Engineer: This site on the copper chaperone PCu(A)C mixes greasy methionines with charged side chains and exposed backbone. How does a 63-residue minibinder satisfy them all?

The target: MNKAIFMIAAIAAAFLLQTTHARATTDNAAKTITISAAWARATFAKAKSAAAYMTLKNDTGQADRLIAVKSPIAKKVGIHRTSIEDGIMKMGAVGSIEIPAGGMAMLKPGAHHVMFMGLKEPLKEGDHFPLTLVFTKAGEIRVDVQVLKAGATGGAHKHHH

The starting binder: EEFEFEVEDLEDLLRNSGFDVSNPSNDDFLDPFLDETEDVSEEERMYLYVLALDFIYYLEKKQ

A model of the two together, with the target as the first chain:
């Protein structure tokens, strides 16, 4: 009586389904803009503005542009640049940030940043808030911005669980 | 279009406002800071706040 043969055939079929599923998931990985180390400083209770900083990595095969930013935490959210020239500090809105094909753009203190104007509530250390980045090619990408200490100088290391 | 502010004036503003870099959670400086900036618009004050923090905690240290 060949009942053991039926059990072997069923196990082999289940094993084949597992291997095909694993291959399909790895083949479907899409390249996009990766946003990392998104952070902001905690604000004082009366402060009405804040800035966020991050790294944008373009693993796509084509240049892209960050053209808009959105968040519910403030009345106005925009892309800004800071510079220092001959002892003069300058800050103003910019229309976009280019991210070269296979390259990156860094938003950091003294350079490009996301500007929040008309904060609805103070940012407290340990808080997180949503930020949507709008790219010409990649479309909308939502990230979570980590609120660090008021004296922070760089993004916290992102924890994986 | 672009907001400009001299570094020396920012340093004086922070000192005169009583900003304490060793206590970044203390906002006692804000009322004097607002008084020292009464000539600027609310939007320009918002720029100054971000500039002040970036200068004190990041840009000054890189010099």
């Amino acid at each position: 009586m060949n009942k053991a043969i039926f059990m072997i055939a069923a196990i082999a079929a289940a094993f084949l389904l597992q291997t095909t599923h694993a291959r399909a998931t790895t083949d479907n990985a899409a390249k996009t803009i990766t946003i990392s180390a998104a952070w902001a400083r905690a604000t004082f209770a009366k402060a009405k503005s804040a800035a966020a900083y991050m790294t944008l990595k373009n693993d796509t095969g084509q240049a892209d542009r960050l053209i808009a930013v959105k968040s519910p935490i403030a009345k106005k959210v925009g892309i800004h640049r800071t510079s220092i020239e001959d002892g003069i500090m300058k800050m103003g809105a910019v229309g976009s940030i280019e991210i070269p094909a296979g390259g990156m753009a860094m938003l950091k203190p003294g350079a490009h940043h996301v500007m929040f104007m008309g904060l609805k509530e103070p940012l407290k250390e340990g808080d997180h808030f949503p930020l949507t980045l709008v790219f010409t090619k990649a479309g909308e990408i939502r990230v979570d911005v980590q609120v660090l200490k008021a004296g922070a100088t760089g993004g916290a290391h992102k924890h994986h669980h | 279009e672009e907001f400009e502010f001299e570094v020396e004036d920012l340093e004086d503003l922070l000192r005169n406002s009583g900003f304490d870099v060793s206590n970044p959670s203390n906002d006692d400086f804000l009322d004097p800071f607002l008084d020292e900036t009464e000539d600027v618009s609310e939007e320009e004050r918002m720029y100054l706040y971000v500039l002040a923090l970036d200068f004190i905690y990041y840009l000054e240290k890189k010099q």

Analyst: It starts with a strand paired against target Met89 and Met91, and its third helix lying across the methionines. Every structure and outcome here is computed, and none is an assay result.

Engineer: What's Y47H/F55W/Y58V likely to do to binding?

Analyst: Likely nothing. Binder Tyr47 hydrogen-bonds to target His80 and touches Met91, Met115 and Met117; histidine keeps only Met91 and Met117. Binder Trp55 adds target Ile84, perhaps compensating, while Val58 hardly makes contact.

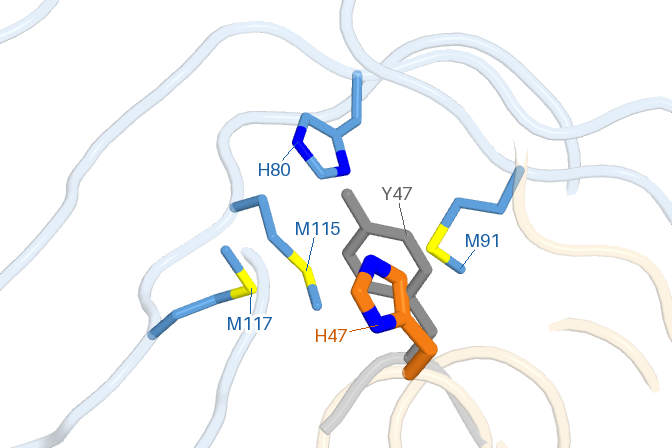
Y47H beside target His80, Met91, Met115 and Met117, with the old side chain gray, the new orange and the target blue. Throughout, dashed lines are the polar contacts of just the one model drawn; only those that persist from model to model count as bonds in the text.

Engineer: Would E1S/P24K/Y47F strengthen the binder's grip?

Analyst: No, predicted binding stays roughly level. Binder Phe47 loses the hydrogen bond to target His80 but keeps the ring's packing, so the hydroxyl looks dispensable. The other mutations sit on the fringe.

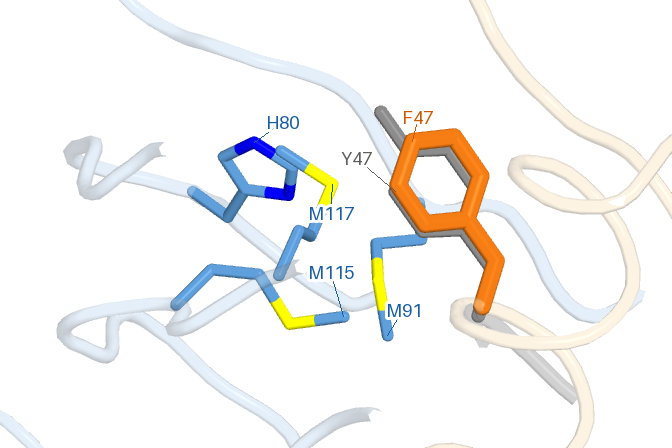
Y47F beside target His80, Met91, Met115 and Met117.

Engineer: Does S17A/S25K/D27V/Y49E help or hurt?

Analyst: Neither, as modelled. Binder Glu49 trades tyrosine's hydrogen bond to the target Phe44 backbone for bonds to Ser49 and the Lys48 backbone. The other new residues have little or no contact, and the binder's first helix loses target Met89.

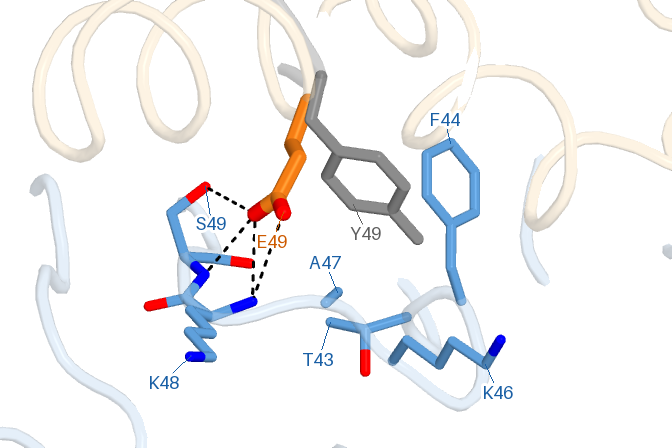
Y49E near target Phe44, Ala47, Lys48 and Ser49.

Engineer: How would binding shift with E1V/E4Q/P24M?

Analyst: It would probably not shift. Binder Gln4 lies against target Ile88 and Lys90, as glutamate does. Binder Val1 gains target Lys90 and Met24 settles against Phe44, but binder Asp31 loses its salt bridge to target Lys46.

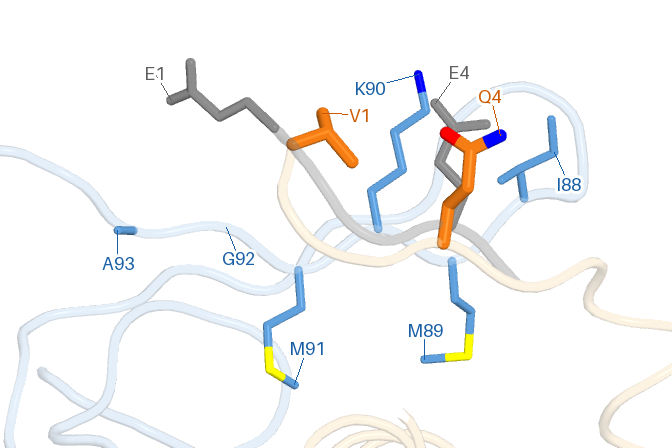
E4Q and E1V along target Ile88 to Ala93.

Engineer: Does E6T/V50I/L53F compromise binding relative to the incumbent?

Analyst: No, it's a predicted improvement and becomes the incumbent. Binder Ile50 keeps valine's contacts with target Ala50, Met91 and Met115, and adds Ser49, Ala51 and His113. Binder Phe53 stays against target Arg41, and Thr6 remains marginal. Fuller packing by isoleucine is a plausible cause, though it isn't tested alone.

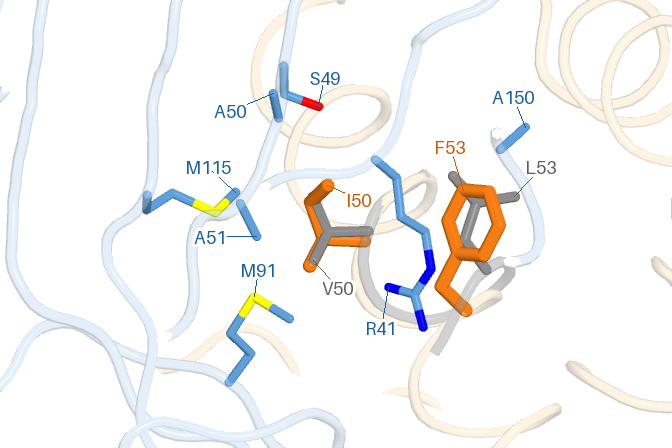
V50I and L53F among target Arg41, Ala50, Ala51, Met91 and Met115.

Engineer: What's T6Q/L51K likely to do?

Analyst: Likely diminish binding sharply. Position 6 stays peripheral, but binder Leu51 rests on target Met89 and Met91. Lysine keeps those contacts and hydrogen-bonds to target Thr82, yet probably pays heavily for putting a charge in greasy surroundings. Binder Met46 also loses much of its hold.

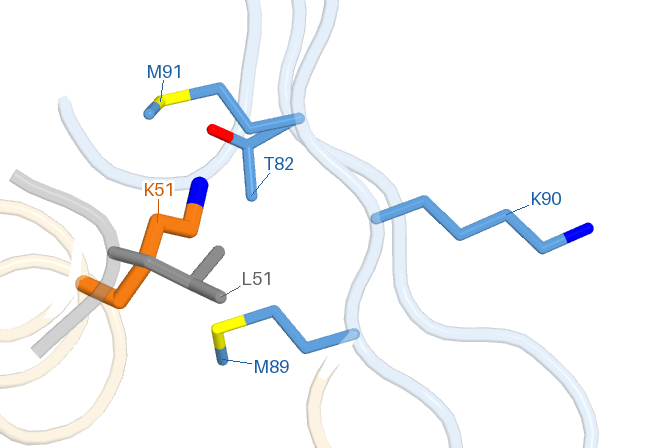
L51K beside target Thr82, Met89 and Met91.

Engineer: Would L34M/E60K strengthen the grip?

Analyst: No, it's expected to stay about the same. Binder residue 34, in the second helix, swaps target Lys46 for Phe44. Position 60 only grazes the target with either charge.

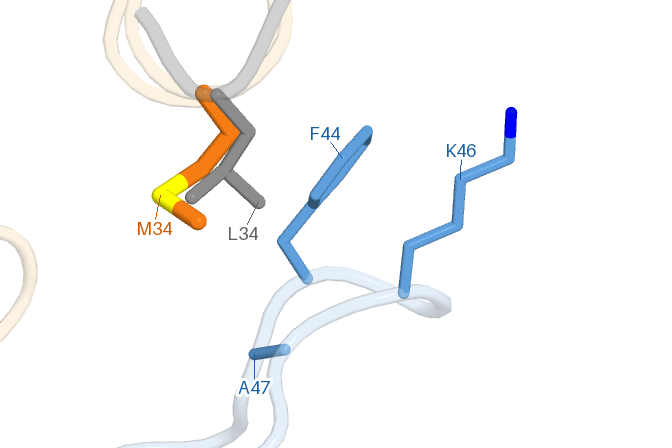
L34M near target Phe44, Lys46 and Ala47.

Engineer: Does D54S/E60H help or hurt?

Analyst: It's predicted to hurt. In the incumbent, binder Asp54 hydrogen-bonds to target Thr82 and the Gly110 backbone; the shorter serine makes neither bond. His60 loses only a glancing contact, so I suspect the missing carboxylate.

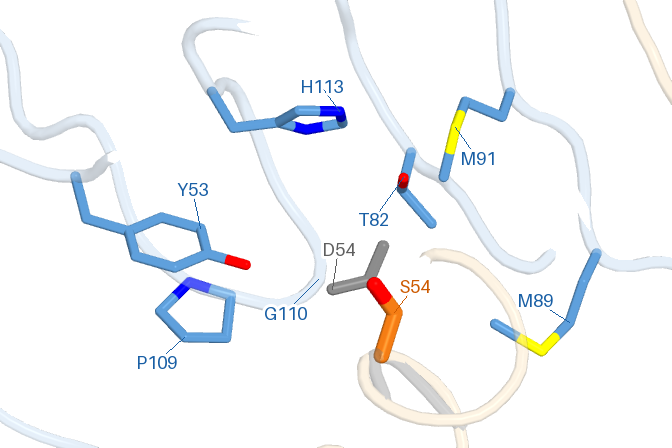
D54S near target Thr82, Met89 and Gly110.

Engineer: How would binding shift with F3L/Y57D/Y58N?

Analyst: It would likely weaken greatly, and the candidate has no reliable modelled placement. In the incumbent, binder Phe3 pairs its backbone with target Met91, Tyr57 covers target Pro109 and Thr153, and Tyr58 meets target Ile84. Losing these rings might damage packing or the binder's fold; I can't separate them.

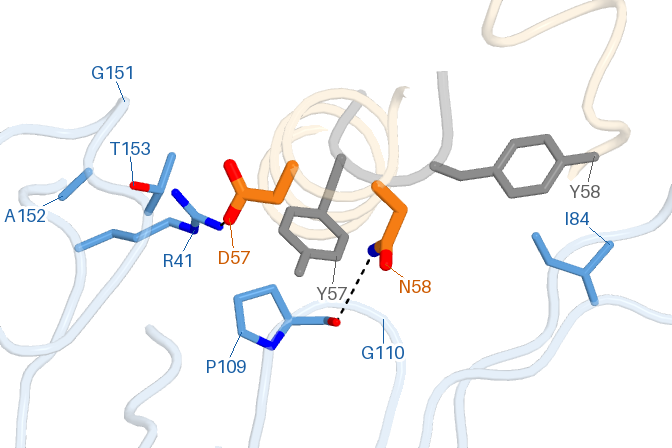
Y57D and Y58N with target Ile84, Pro109 and Thr153.

Engineer: Does V7N/D31E/T37I/R45Q compromise binding?

Analyst: No, it improves the prediction and takes over as incumbent. Binder Asn7 keeps the backbone bond to target Gly87, and binder Glu31 stays on target Phe44. Positions 37 and 45 have no consistent contact before or after. The contacts don't explain this gain.

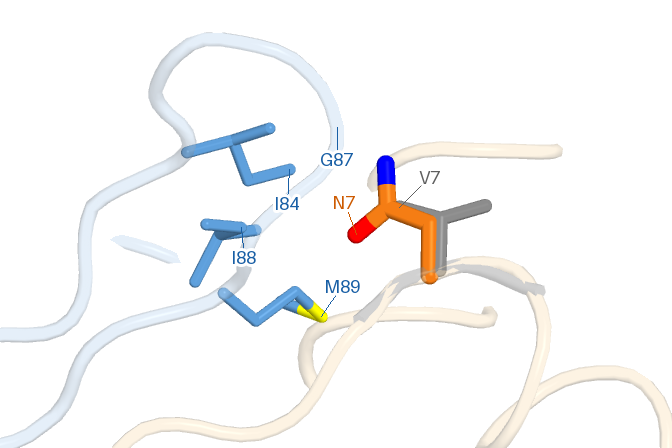
V7N near target Ile84, Gly87 and Met89.

Engineer: What's Y49W/L51W likely to do?

Analyst: Likely diminish binding a great deal. Binder Trp49 adds target Phe44 and a bond to the Ser49 backbone, and binder Trp51 adds target Lys90. However, binder Tyr47 loses target Met117, and Ile50 loses Met115. The bulky rings may keep the helix from seating.

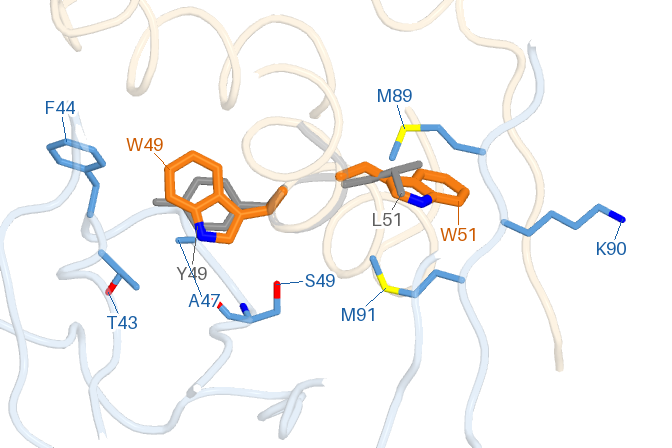
Y49W and L51W with target Phe44, Ser49, Met89 and Met91.

Engineer: Would S25K/Y47A strengthen the grip?

Analyst: No, the modelled grip weakens. Binder Ala47 gives up target His80 and Met117 and only brushes Met91 and Met115. Binder Lys25 is peripheral and appears in an earlier neutral candidate. Since histidine and phenylalanine are tolerated at 47, the missing ring is the likelier cause.

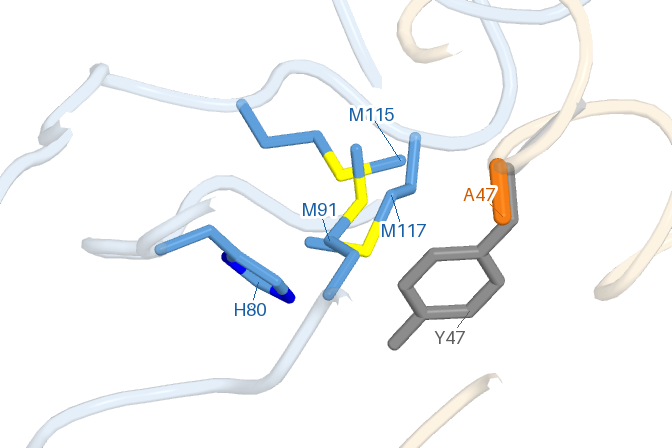
Y47A beside target His80, Met91, Met115 and Met117.

Engineer: Does L10F/S25T/M46L/Y58M help or hurt?

Analyst: It hurts badly in the prediction. Binder Phe10 still meets target Met89, Leu46 keeps target Lys48, Ser49 and Met117, and Met58 keeps target Ile84. Binder Thr25 sits clear, and Tyr47 loses target Met117. Such small contact changes leave the size of the drop unexplained.

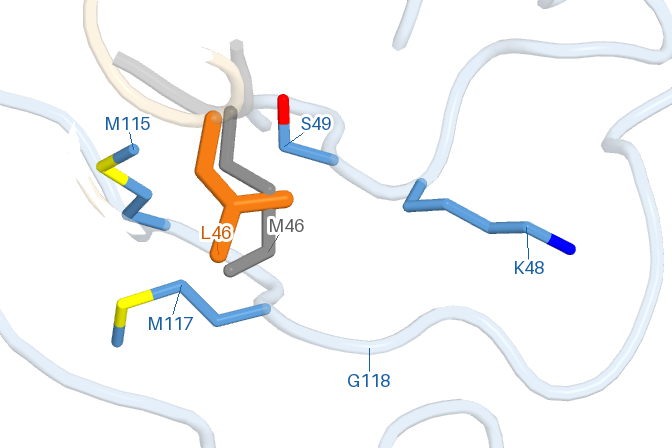
M46L beside target Lys48, Ser49 and Met117.

Engineer: How would binding shift with L34Q/E42Q?

Analyst: It would likely weaken. Binder residue 34 leaves target Lys46 and Ala47 for Phe44, residue 42 lets go of target Lys48, and binder Asp35 loses its salt bridge to target Lys46. Methionine at 34 moves similarly without a penalty, so added polarity or the lost acid may matter more.

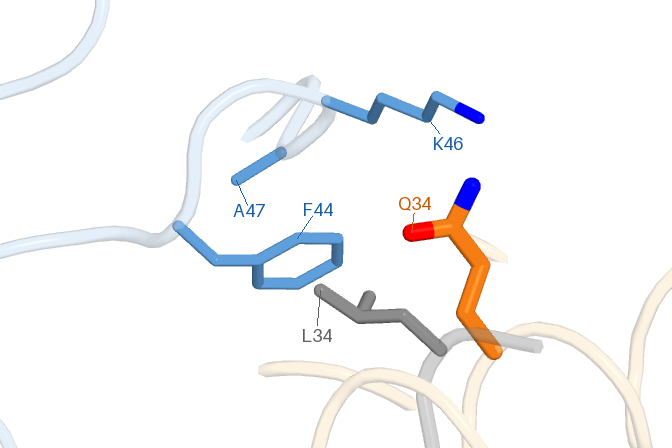
L34Q near target Phe44, Lys46 and Ala47.

Engineer: Does L30I/Y49E compromise binding?

Analyst: No, it's a computed improvement and the new incumbent. Binder Ile30 keeps leucine's contacts with target Phe44 and Ala150. Where binder Tyr49 only touches target Ala47, glutamate also reaches Lys48 and hydrogen-bonds to Ser49 and the backbone of both, whose NH groups would suit a carboxylate. Y49E also appears in a neutral candidate, so any benefit seems to depend on context.

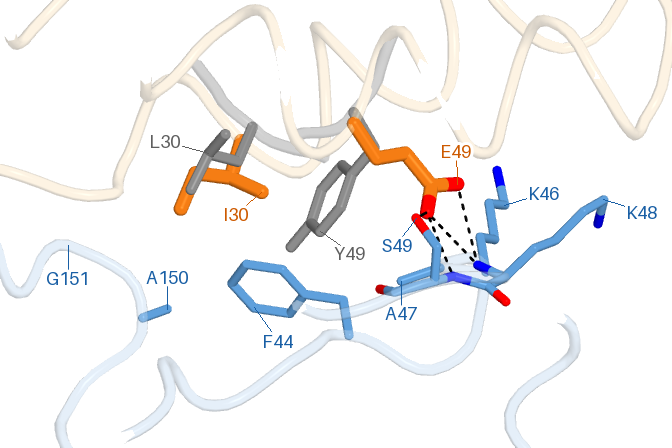
Y49E and L30I with target Phe44, Lys48, Ser49 and Ala150.

Engineer: What's E31F/E42T/D54T likely to do?

Analyst: Likely diminish binding severely. Binder Thr54 touches target Met89 but loses aspartate's bonds to Thr82 and Gly110, echoing serine. Binder Thr42 nearly loses target Lys48, while Phe31 stays on target Phe44. Each mutation removes an acid, and any could contribute.

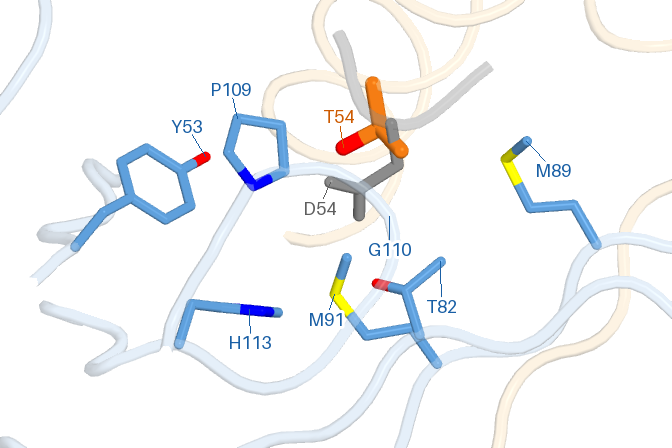
D54T near target Thr82, Met89 and Gly110.

Engineer: Would E4Q/D54K/Y58W strengthen the grip?

Analyst: No, the predicted grip is far weaker, with no trustworthy placement to read contacts from. E4Q is tolerated earlier. Binder Lys54 puts a long cation where aspartate accepts hydrogen bonds, making it a suspect, though Trp58 might also crowd target Ile84.

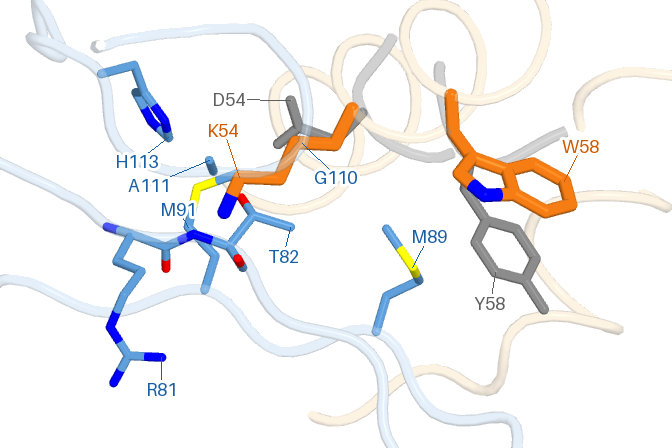
D54K and Y58W laid onto the incumbent's pose, near target Thr82, Met89 and Gly110.

Engineer: Does D27Y/M46Q/F53E/Y58A help or hurt?

Analyst: It's predicted to hurt greatly, despite new contacts. Binder Glu53 forms a salt bridge with target Arg41, Gln46 adds a bond to the target Gly118 backbone, and Tyr27 adds target Gly151. Binder Ala58 loses target Ile84. The polar gains perhaps cannot repay the lost hydrophobic surface.

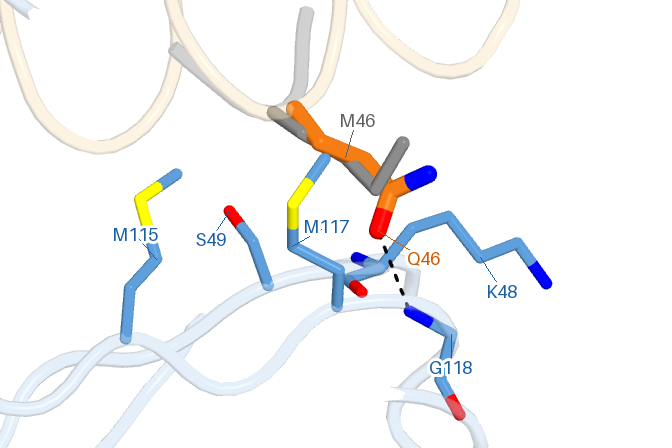
M46Q beside target Lys48, Ser49, Met117 and Gly118.

Engineer: Which design comes out best overall?

Analyst: The one carrying E6T/V50I/L53F, V7N/D31E/T37I/R45Q and L30I/Y49E. Its predicted binding is far better than the start's, with a confidently modelled interface.

Its sequence: EEFEFTNEDLEDLLRNSGFDVSNPSNDDFIEPFLDEIEDVSEEEQMYLEILAFDFIYYLEKKQ

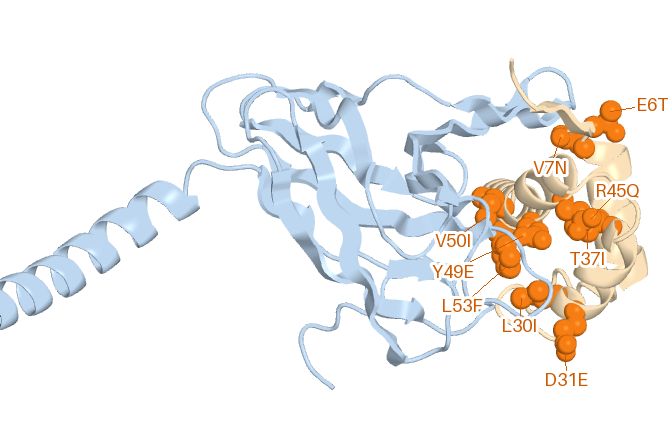
The final complex, target pale blue and binder pale orange, with side chains that differ from the start as orange spheres.

Engineer: What does this target want from a binder?

Analyst: The predictions favor backbone pairing from binder positions 3, 5 and 7 to target Met91, Met89 and Gly87, beside a helix fitted to the methionines. That helix does best with Met46, a ring at 47, Ile50, Leu51, and aromatics at 53, 57 and 58. For polar contacts, they favor Asp54 facing target Thr82 and Gly110, Glu49 facing the target Lys48 and Ser49 backbone, and binder acids near target Lys46 and Lys48.

They disfavor charge or great bulk at binder position 51, shrinking 47 to alanine, replacing Asp54, and trading hydrophobic packing for extra polar bonds. Because the mutations come in groups, each single-position preference remains an inference.